Mutating a minibinder against an Erythrobacter heme oxygenase

The target is the biliverdin-producing heme oxygenase of Erythrobacter.

Target sequence: MRSASGWTSTAAYGRFLALQYAARIPVETWLRENAPSDLRPPEQSQLIARDLATLNMPRPSVSSPFTLDVLPNDNASALGAAWVLAGSSLGNRAILKDLERNGRRHWPSAFLGDPGMLAFWKQLRPHIEMPASLKTLASATGAAIAVFDHFIANTSESGDLAQTCPAALV

Starting binder sequence: EERLQTYLEKSAEEYIKEVVKEFEKEIEEDEDDDDDEKKKEKIEALQLFVILVKQMFKFLKLESFS

The predicted pose of the binder on its target:
């Protein structure tokens, strides 16, 4: 199923983990504060922190806060943001199998091996498989794109510890 | 009438395609940039993000659309 991860060193793996950590914390925080409980994915940033610690790598500075210019209680935006976090993590199992296949079983995998996101995805599916109003489609899509923007802004940082000035803040 | 998941996937794919296209354009225009090391790190990080997004869509098609 999964093609090569491209990681030949723990340094490259650590950069992937740092990206995930820096980007996920603000989105997880936003969802904790703004989403109903059934639309809050399990938080995985502390699993990533554990993996980074095992690699003897520092946790990066957290990127700017994730905010959406939406009205309170907009469940459509929560759906879009949760969809990106959950969907992003569902590929982790394939990545983990690829690492194991290539002799990287000893790399820390608290994040990649976490089973909790699949259960959340199964609960999310009924919400996202329904036909939706144009307003709901626009709000969910806007939130999903904003999360993608947030991740991309974090890829523009050199060095994991100095990431507080992405273009998304301006 | 369109299901939310299908709309999200199409919109995300189009968005990511545009991001990649704009990044490729920047590389062509900045061929003699003053910081090739930072540019290489940025390219690598974006490629890792694109790989993750592609795996997300591949998994979603196997799990959610059936």

All structures and changes in binding described here are computed predictions, not measurements.

The first round makes Leu52Ile/Gln55Asp in the binder's second helix. The starting design cannot be placed reliably on the target, so neither old residue has known contacts. Predicted binding is improved, and the pair enters the parent sequence, the best design so far. Ile52 lies against target Phe16 and Ser88, and Asp55 against Gly91. A branched hydrocarbon beside an aromatic ring is a plausible anchor, but either mutation could be responsible.

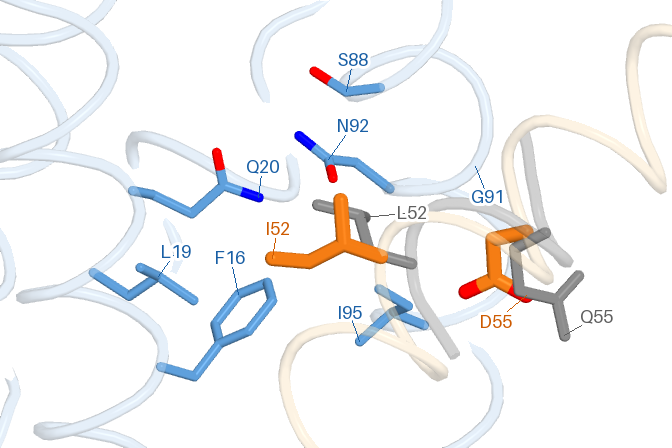
Leu52Ile/Gln55Asp near target Phe16, Ser88 and Gly91, with old side chains gray, new ones orange and target residues blue. Here and below, any dashes link polar atoms that lie close in one sampled model; the text follows the consensus of the predictions, so the two can differ.

Round two, Leu8His, alters a first-helix residue that nestles among target Trp83, Ala140 and Thr141. Predicted affinity falls sharply, and the parent keeps leucine. The variant has no dependable pose. This largely nonpolar patch probably suits leucine's shape and offers little to a polar imidazole ring.

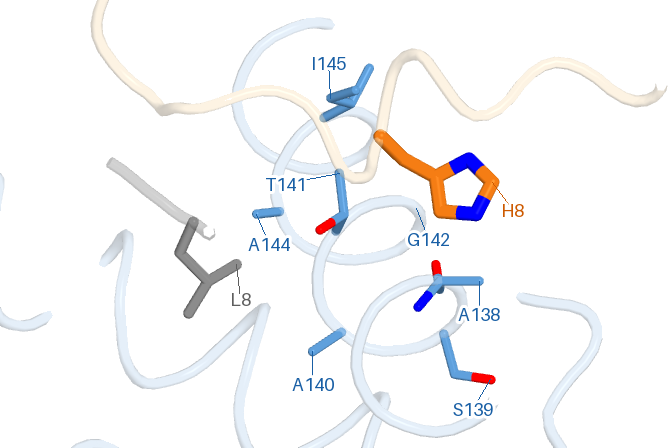
Leu8His laid onto the parent's pose, near target Ala140, Thr141 and Ala144.

Next comes Arg3Ser, in the binder's opening loop, where arginine touches target Glu129 and Met130. The variant scores above the parent and replaces it. Serine retains only the Glu129 contact, so the contacts do not explain the gain. Serine often caps the start of a helix well, which may matter here.

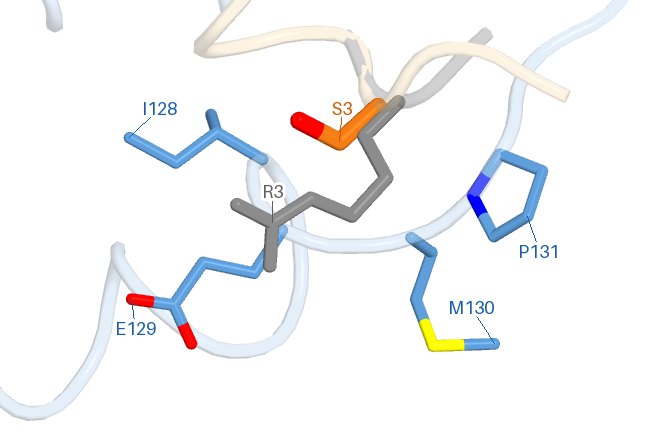
Arg3Ser beside target Glu129 and Met130.

Round four combines Tyr15Phe/Ala45Glu. Tyr15, in the first helix, rests against target Ile145, Phe148 and Ile152 and hydrogen-bonds to Asp149, while Ala45, in the second, meets target Thr155. Predicted binding is reduced, and the pair is dropped. The pose becomes uncertain. Phenylalanine lacks the hydroxyl that can bond to Asp149, and glutamate brings charge into a close contact, so either could be costly.

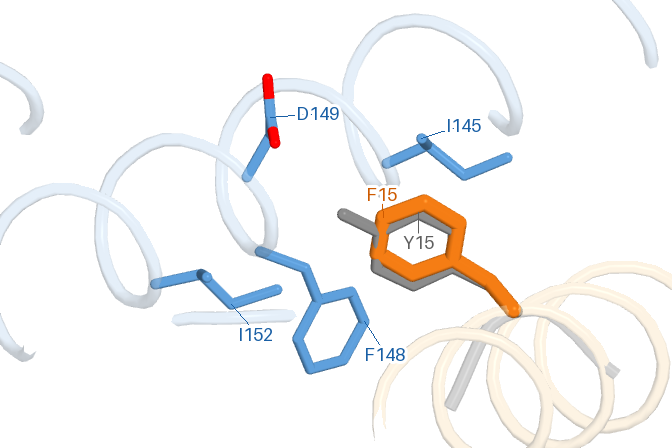
Tyr15Phe among target Ile145, Phe148, Asp149 and Ile152.

In round five the mutations are Leu8Val/Leu48Tyr. Leu8 sits in its patch by target Trp83, and Leu48, in the second helix, only grazes target Arg15 and Leu19. This is expected to be a much weaker binder, so the parent stands. No trustworthy placement emerges. Valine is shorter than leucine and less comfortable in a helix, and tyrosine may be too bulky, but their effects cannot be separated.

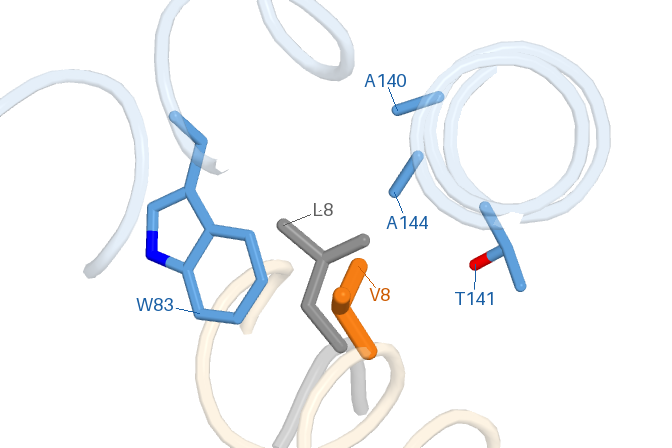
Leu8Val near target Trp83, Ala140 and Thr141.

Ile51Leu, in round six, swaps a second-helix residue touching target Trp7 for its isomer. Predicted binding is essentially unchanged, and isoleucine stays. Leucine just brushes target Ser5 and Trp7, suggesting a peripheral site where exact branching matters little.

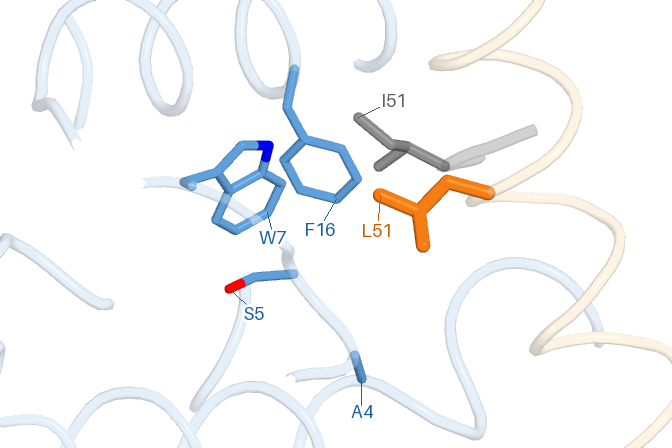
Ile51Leu near target Ser5 and Trp7.

Round seven tries Leu8Val/Phe59His, changing the leucine by target Trp83 and a second-helix phenylalanine that leans on target Leu90. The variant scores far below the parent and is discarded. Again the binder cannot be placed with confidence. Histidine is a more polar partner for Leu90 and may share the blame. Still, every variant lacking Leu8 has lost its pose, which suggests that leucine's length and hydrophobicity both count.

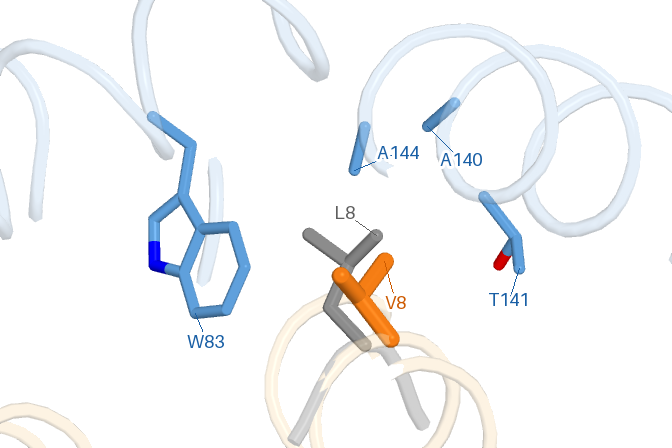
Leu8Val with target Trp83, Ala140, Thr141 and Ala144.

Round eight brings Glu9Ile/Ala45Val/Leu62Glu. Glu9, in the first helix, barely reaches target Trp83, Ala45 touches target Thr155, and Leu62, late in the second helix, has no lasting target contact. Predicted affinity rises substantially, and all three join the parent sequence.

Ile9 now lies against Trp83, Val45 keeps the Thr155 contact, and Glu62 stays clear of the target. Binder Gln5 gains a hydrogen bond to Trp83, and binder Glu44 reaches target Arg15, although binder Leu4 loses a backbone hydrogen bond to target Ile128. Trading a carboxylate for hydrocarbon beside the indole is an attractive explanation, and Glu62 may suit a position facing solvent, but no mutation is tested alone.

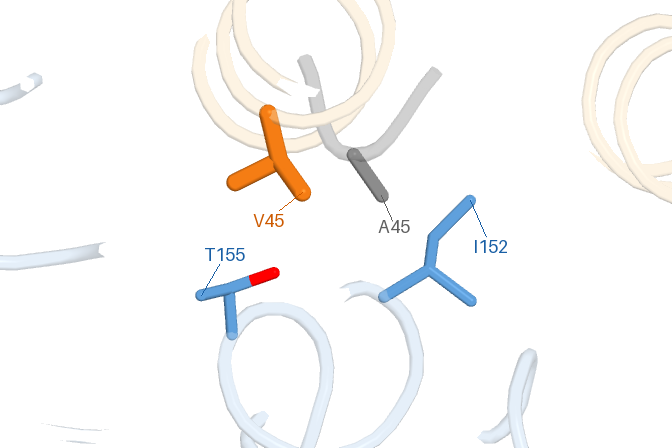
Ala45Val near target Ile152 and Thr155.

Tyr15Arg/Lys58Ile follows in round nine. Tyr15 now contacts target Ile145 and Asp149, still hydrogen-bonding to the latter, while Lys58, in the second helix, has no steady partner on the target. The pair is expected to hurt considerably and is not kept. Arg15 of the binder touches Ile145 and forms a salt bridge with Asp149, while Ile58 makes no steady contact. Tyrosine's combination of ring and hydroxyl may fit better than either replacement tried, though both came with another mutation. A new salt bridge does not guarantee a better prediction.

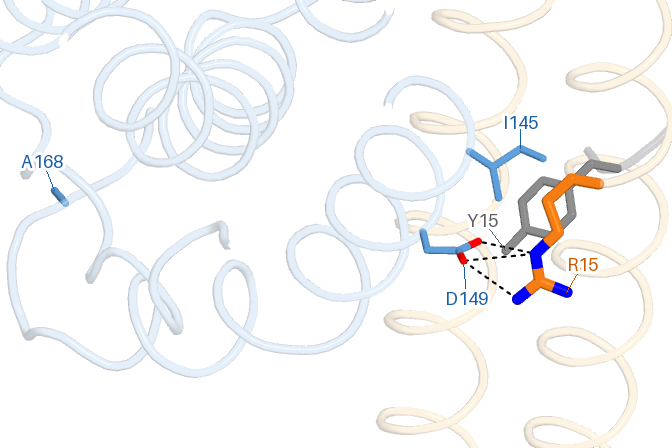
Tyr15Arg beside target Ile145 and Asp149.

Round ten makes Phe49Lys, at a second-helix residue set against target Phe148, Phe151 and Ile152. Predicted binding is greatly reduced, so phenylalanine remains. The pose shifts, leaving lysine by target Thr155 and Ser156, and the binder loses both Gln5's hydrogen bond to Trp83 and Glu44's contact with Arg15. The hydrophobic cluster presumably cannot accommodate a charge, and the ring seems to hold the binder in register.

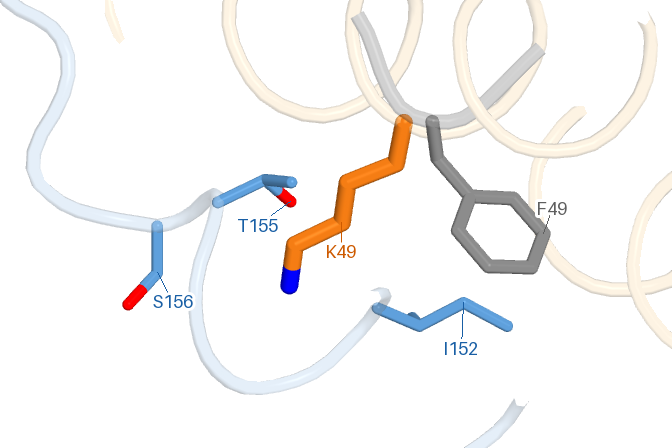
Phe49Lys near target Ile152, Thr155 and Ser156, with the old binder laid onto the new pose.

Round eleven alters the second helix with Val53Ile/Asp55Gln/Met56Leu. Val53 touches target Phe148, and Asp55 now meets target Asn92 and forms a salt bridge with target Arg2. Met56 reaches across target Trp83, Val84, Gly87, Ser88 and Phe148. The variant falls far below the parent in predicted affinity and is set aside. Ile53 keeps Phe148, but Gln55 gives up the salt bridge and touches Gly91, and Leu56 retains only Gly87. Losing the charge pair, methionine's flexible reach, or both could account for the drop.

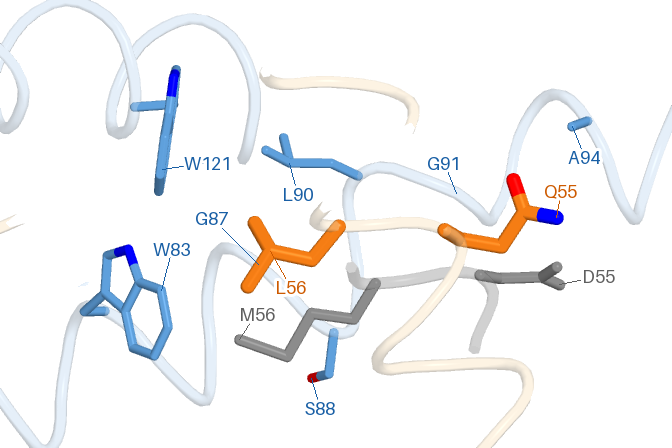
Met56Leu and Asp55Gln near target Trp83, Gly87, Ser88 and Gly91.

In round twelve, Gln47Met/Leu60Met changes two second-helix residues. Gln47 makes no consistent target contact, and Leu60 lies against target Trp83 and Trp121. A much weaker binder is predicted, and the parent is retained. Met47 stays off the target and Met60 touches both tryptophans, so the local contacts leave the loss unexplained. Binder Ile16 does lose target Phe148, perhaps reflecting a subtly different fit.

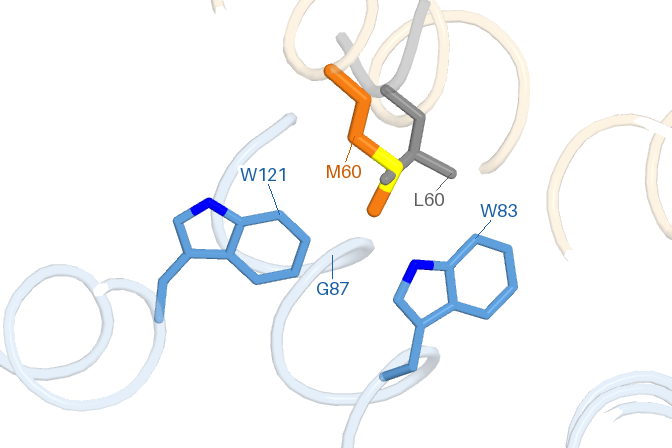
Leu60Met beside target Trp83 and Trp121.

Round thirteen reverses a charge with Lys54Glu, at a second-helix position without a steady target contact. The variant scores about level with the parent, which keeps lysine. Glutamate only skims target Met1, so this position probably faces mostly solvent and accepts either charge.

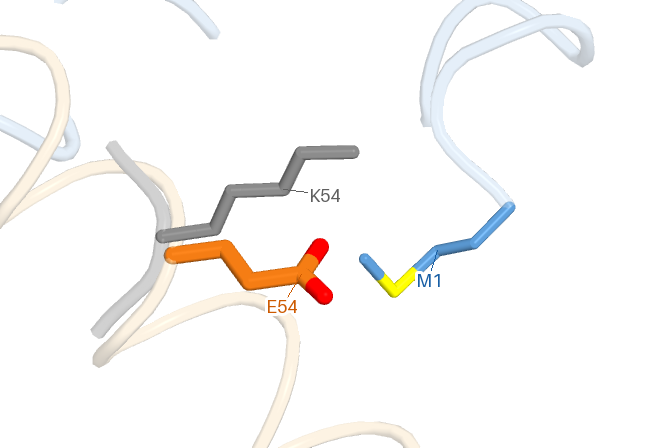
Lys54Glu near target Met1.

Round fourteen makes Ser3Tyr/Gln5Lys/Tyr7Ile, around the start of the first helix. Ser3 touches target Glu129, Gln5 hydrogen-bonds to target Trp83 and the backbone of Ile128, and Tyr7 rests on target Leu137. Predicted affinity drops steeply, and none is adopted. Tyr3 spreads over Glu129, Met130 and Pro131, and Ile7 still meets Leu137. Lys5 keeps the backbone bond and gains a salt bridge with Glu129, but loses the bond to Trp83. That loss may matter, as may removing a small residue at position 3 or a ring at 7.

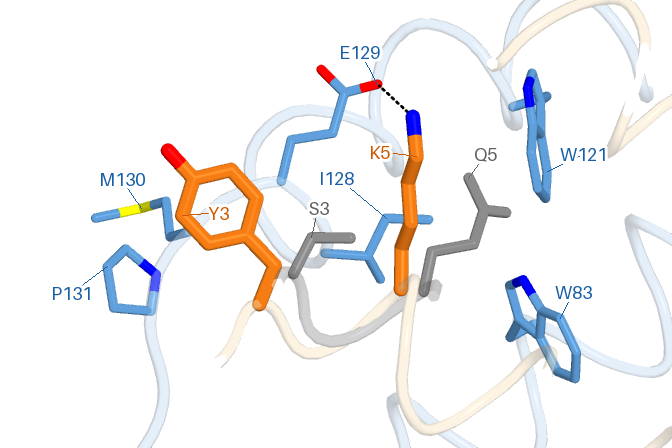
Ser3Tyr and Gln5Lys near target Trp83, Ile128, Glu129, Met130 and Pro131.

Ser11Lys/Ala12Gln/Lys58Ile makes up round fifteen. In the first helix, Ser11 lightly touches target Thr141 and Ala12 meets target Phe148, while Lys58 remains off the interface. Predicted binding is much reduced, leaving the parent in place. Lys11 lies against Thr141, Gln12 extends to target Trp83 and Ala144 as well as Phe148, and Ile58 has no steady partner. The longer side chains might crowd the interface, but Lys58Ile, shared with round nine, is also a suspect.

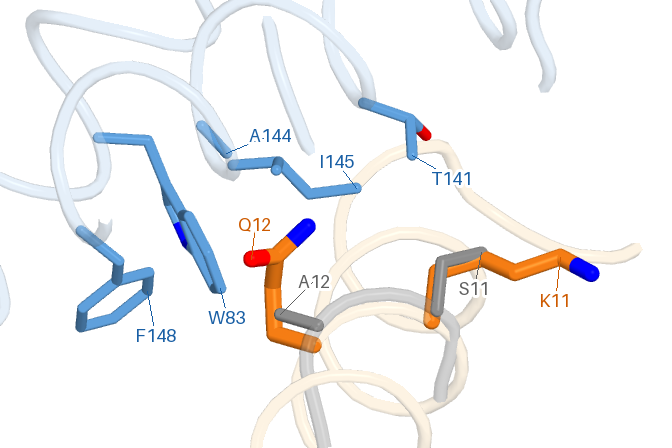
Ala12Gln and Ser11Lys near target Trp83, Thr141, Ala144 and Phe148.

Round sixteen tests Ala12Gln alone, replacing the methyl group that meets target Phe148. Predicted affinity hardly moves, and alanine stays. Glutamine again reaches Trp83, Ala144 and Phe148, while binder Ile9 loses Trp83, so gains and losses may cancel. The previous round's drop therefore seems to require Ser11Lys, Lys58Ile or some combination of its mutations. Binder Ile52's backbone hydrogen bond to target Asn92 disappears here, as it does in several much lower-scoring variants, so its loss is a poor explanation for them.

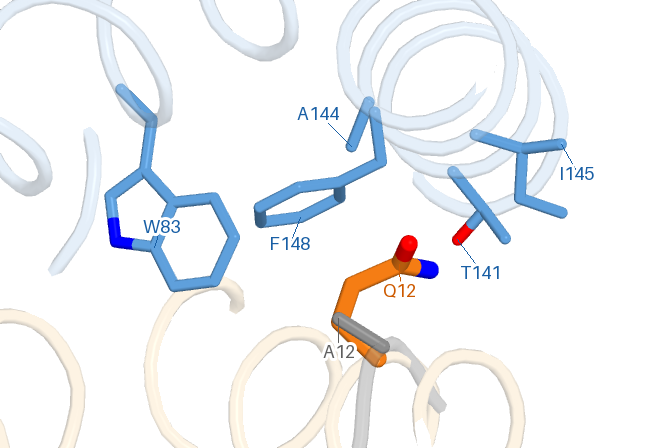
Ala12Gln among target Trp83, Ala144 and Phe148.

The best design overall comes from round eight and carries Arg3Ser/Glu9Ile/Ala45Val/Leu52Ile/Gln55Asp/Leu62Glu. It is expected to be a far stronger binder than the start, and its interface is modelled with confidence.

Final binder sequence: EESLQTYLIKSAEEYIKEVVKEFEKEIEEDEDDDDDEKKKEKIEVLQLFVIIVKDMFKFLKEESFS

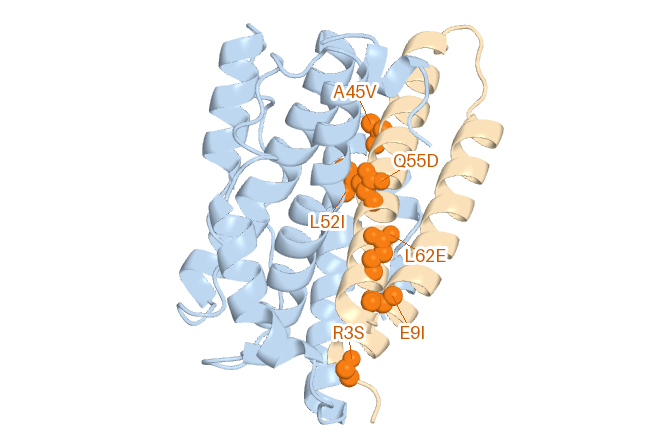
The final complex, with the target pale blue, the binder pale orange and side chains that differ from the start as orange spheres.

Against this target, the predictions favor two helices presenting hydrophobic side chains to the surface around Trp83 and Phe148. The clearest preferences are for binder Leu8, by target Trp83, Ala140 and Thr141, and binder Phe49, against target Phe148, Phe151 and Ile152. Evidence from combined mutations also favors nonpolar residues at binder positions 9, 45 and 52, a flexible methionine at 56, an aromatic ring at 59 and leucine at 60.

Around that core, the favored polar pairings are binder Gln5 with target Trp83, Tyr15 with target Asp149, and Asp55 with target Arg2, though none is tested in isolation. Serine is preferred to arginine at binder position 3, while positions 12, 51 and 54 tolerate the substitutions tried. The predictions argue against putting polar or charged groups at binder positions 8 and 49, shortening the core side chains and, more tentatively, making position 58 hydrophobic. Extra contacts or salt bridges are not by themselves expected to help.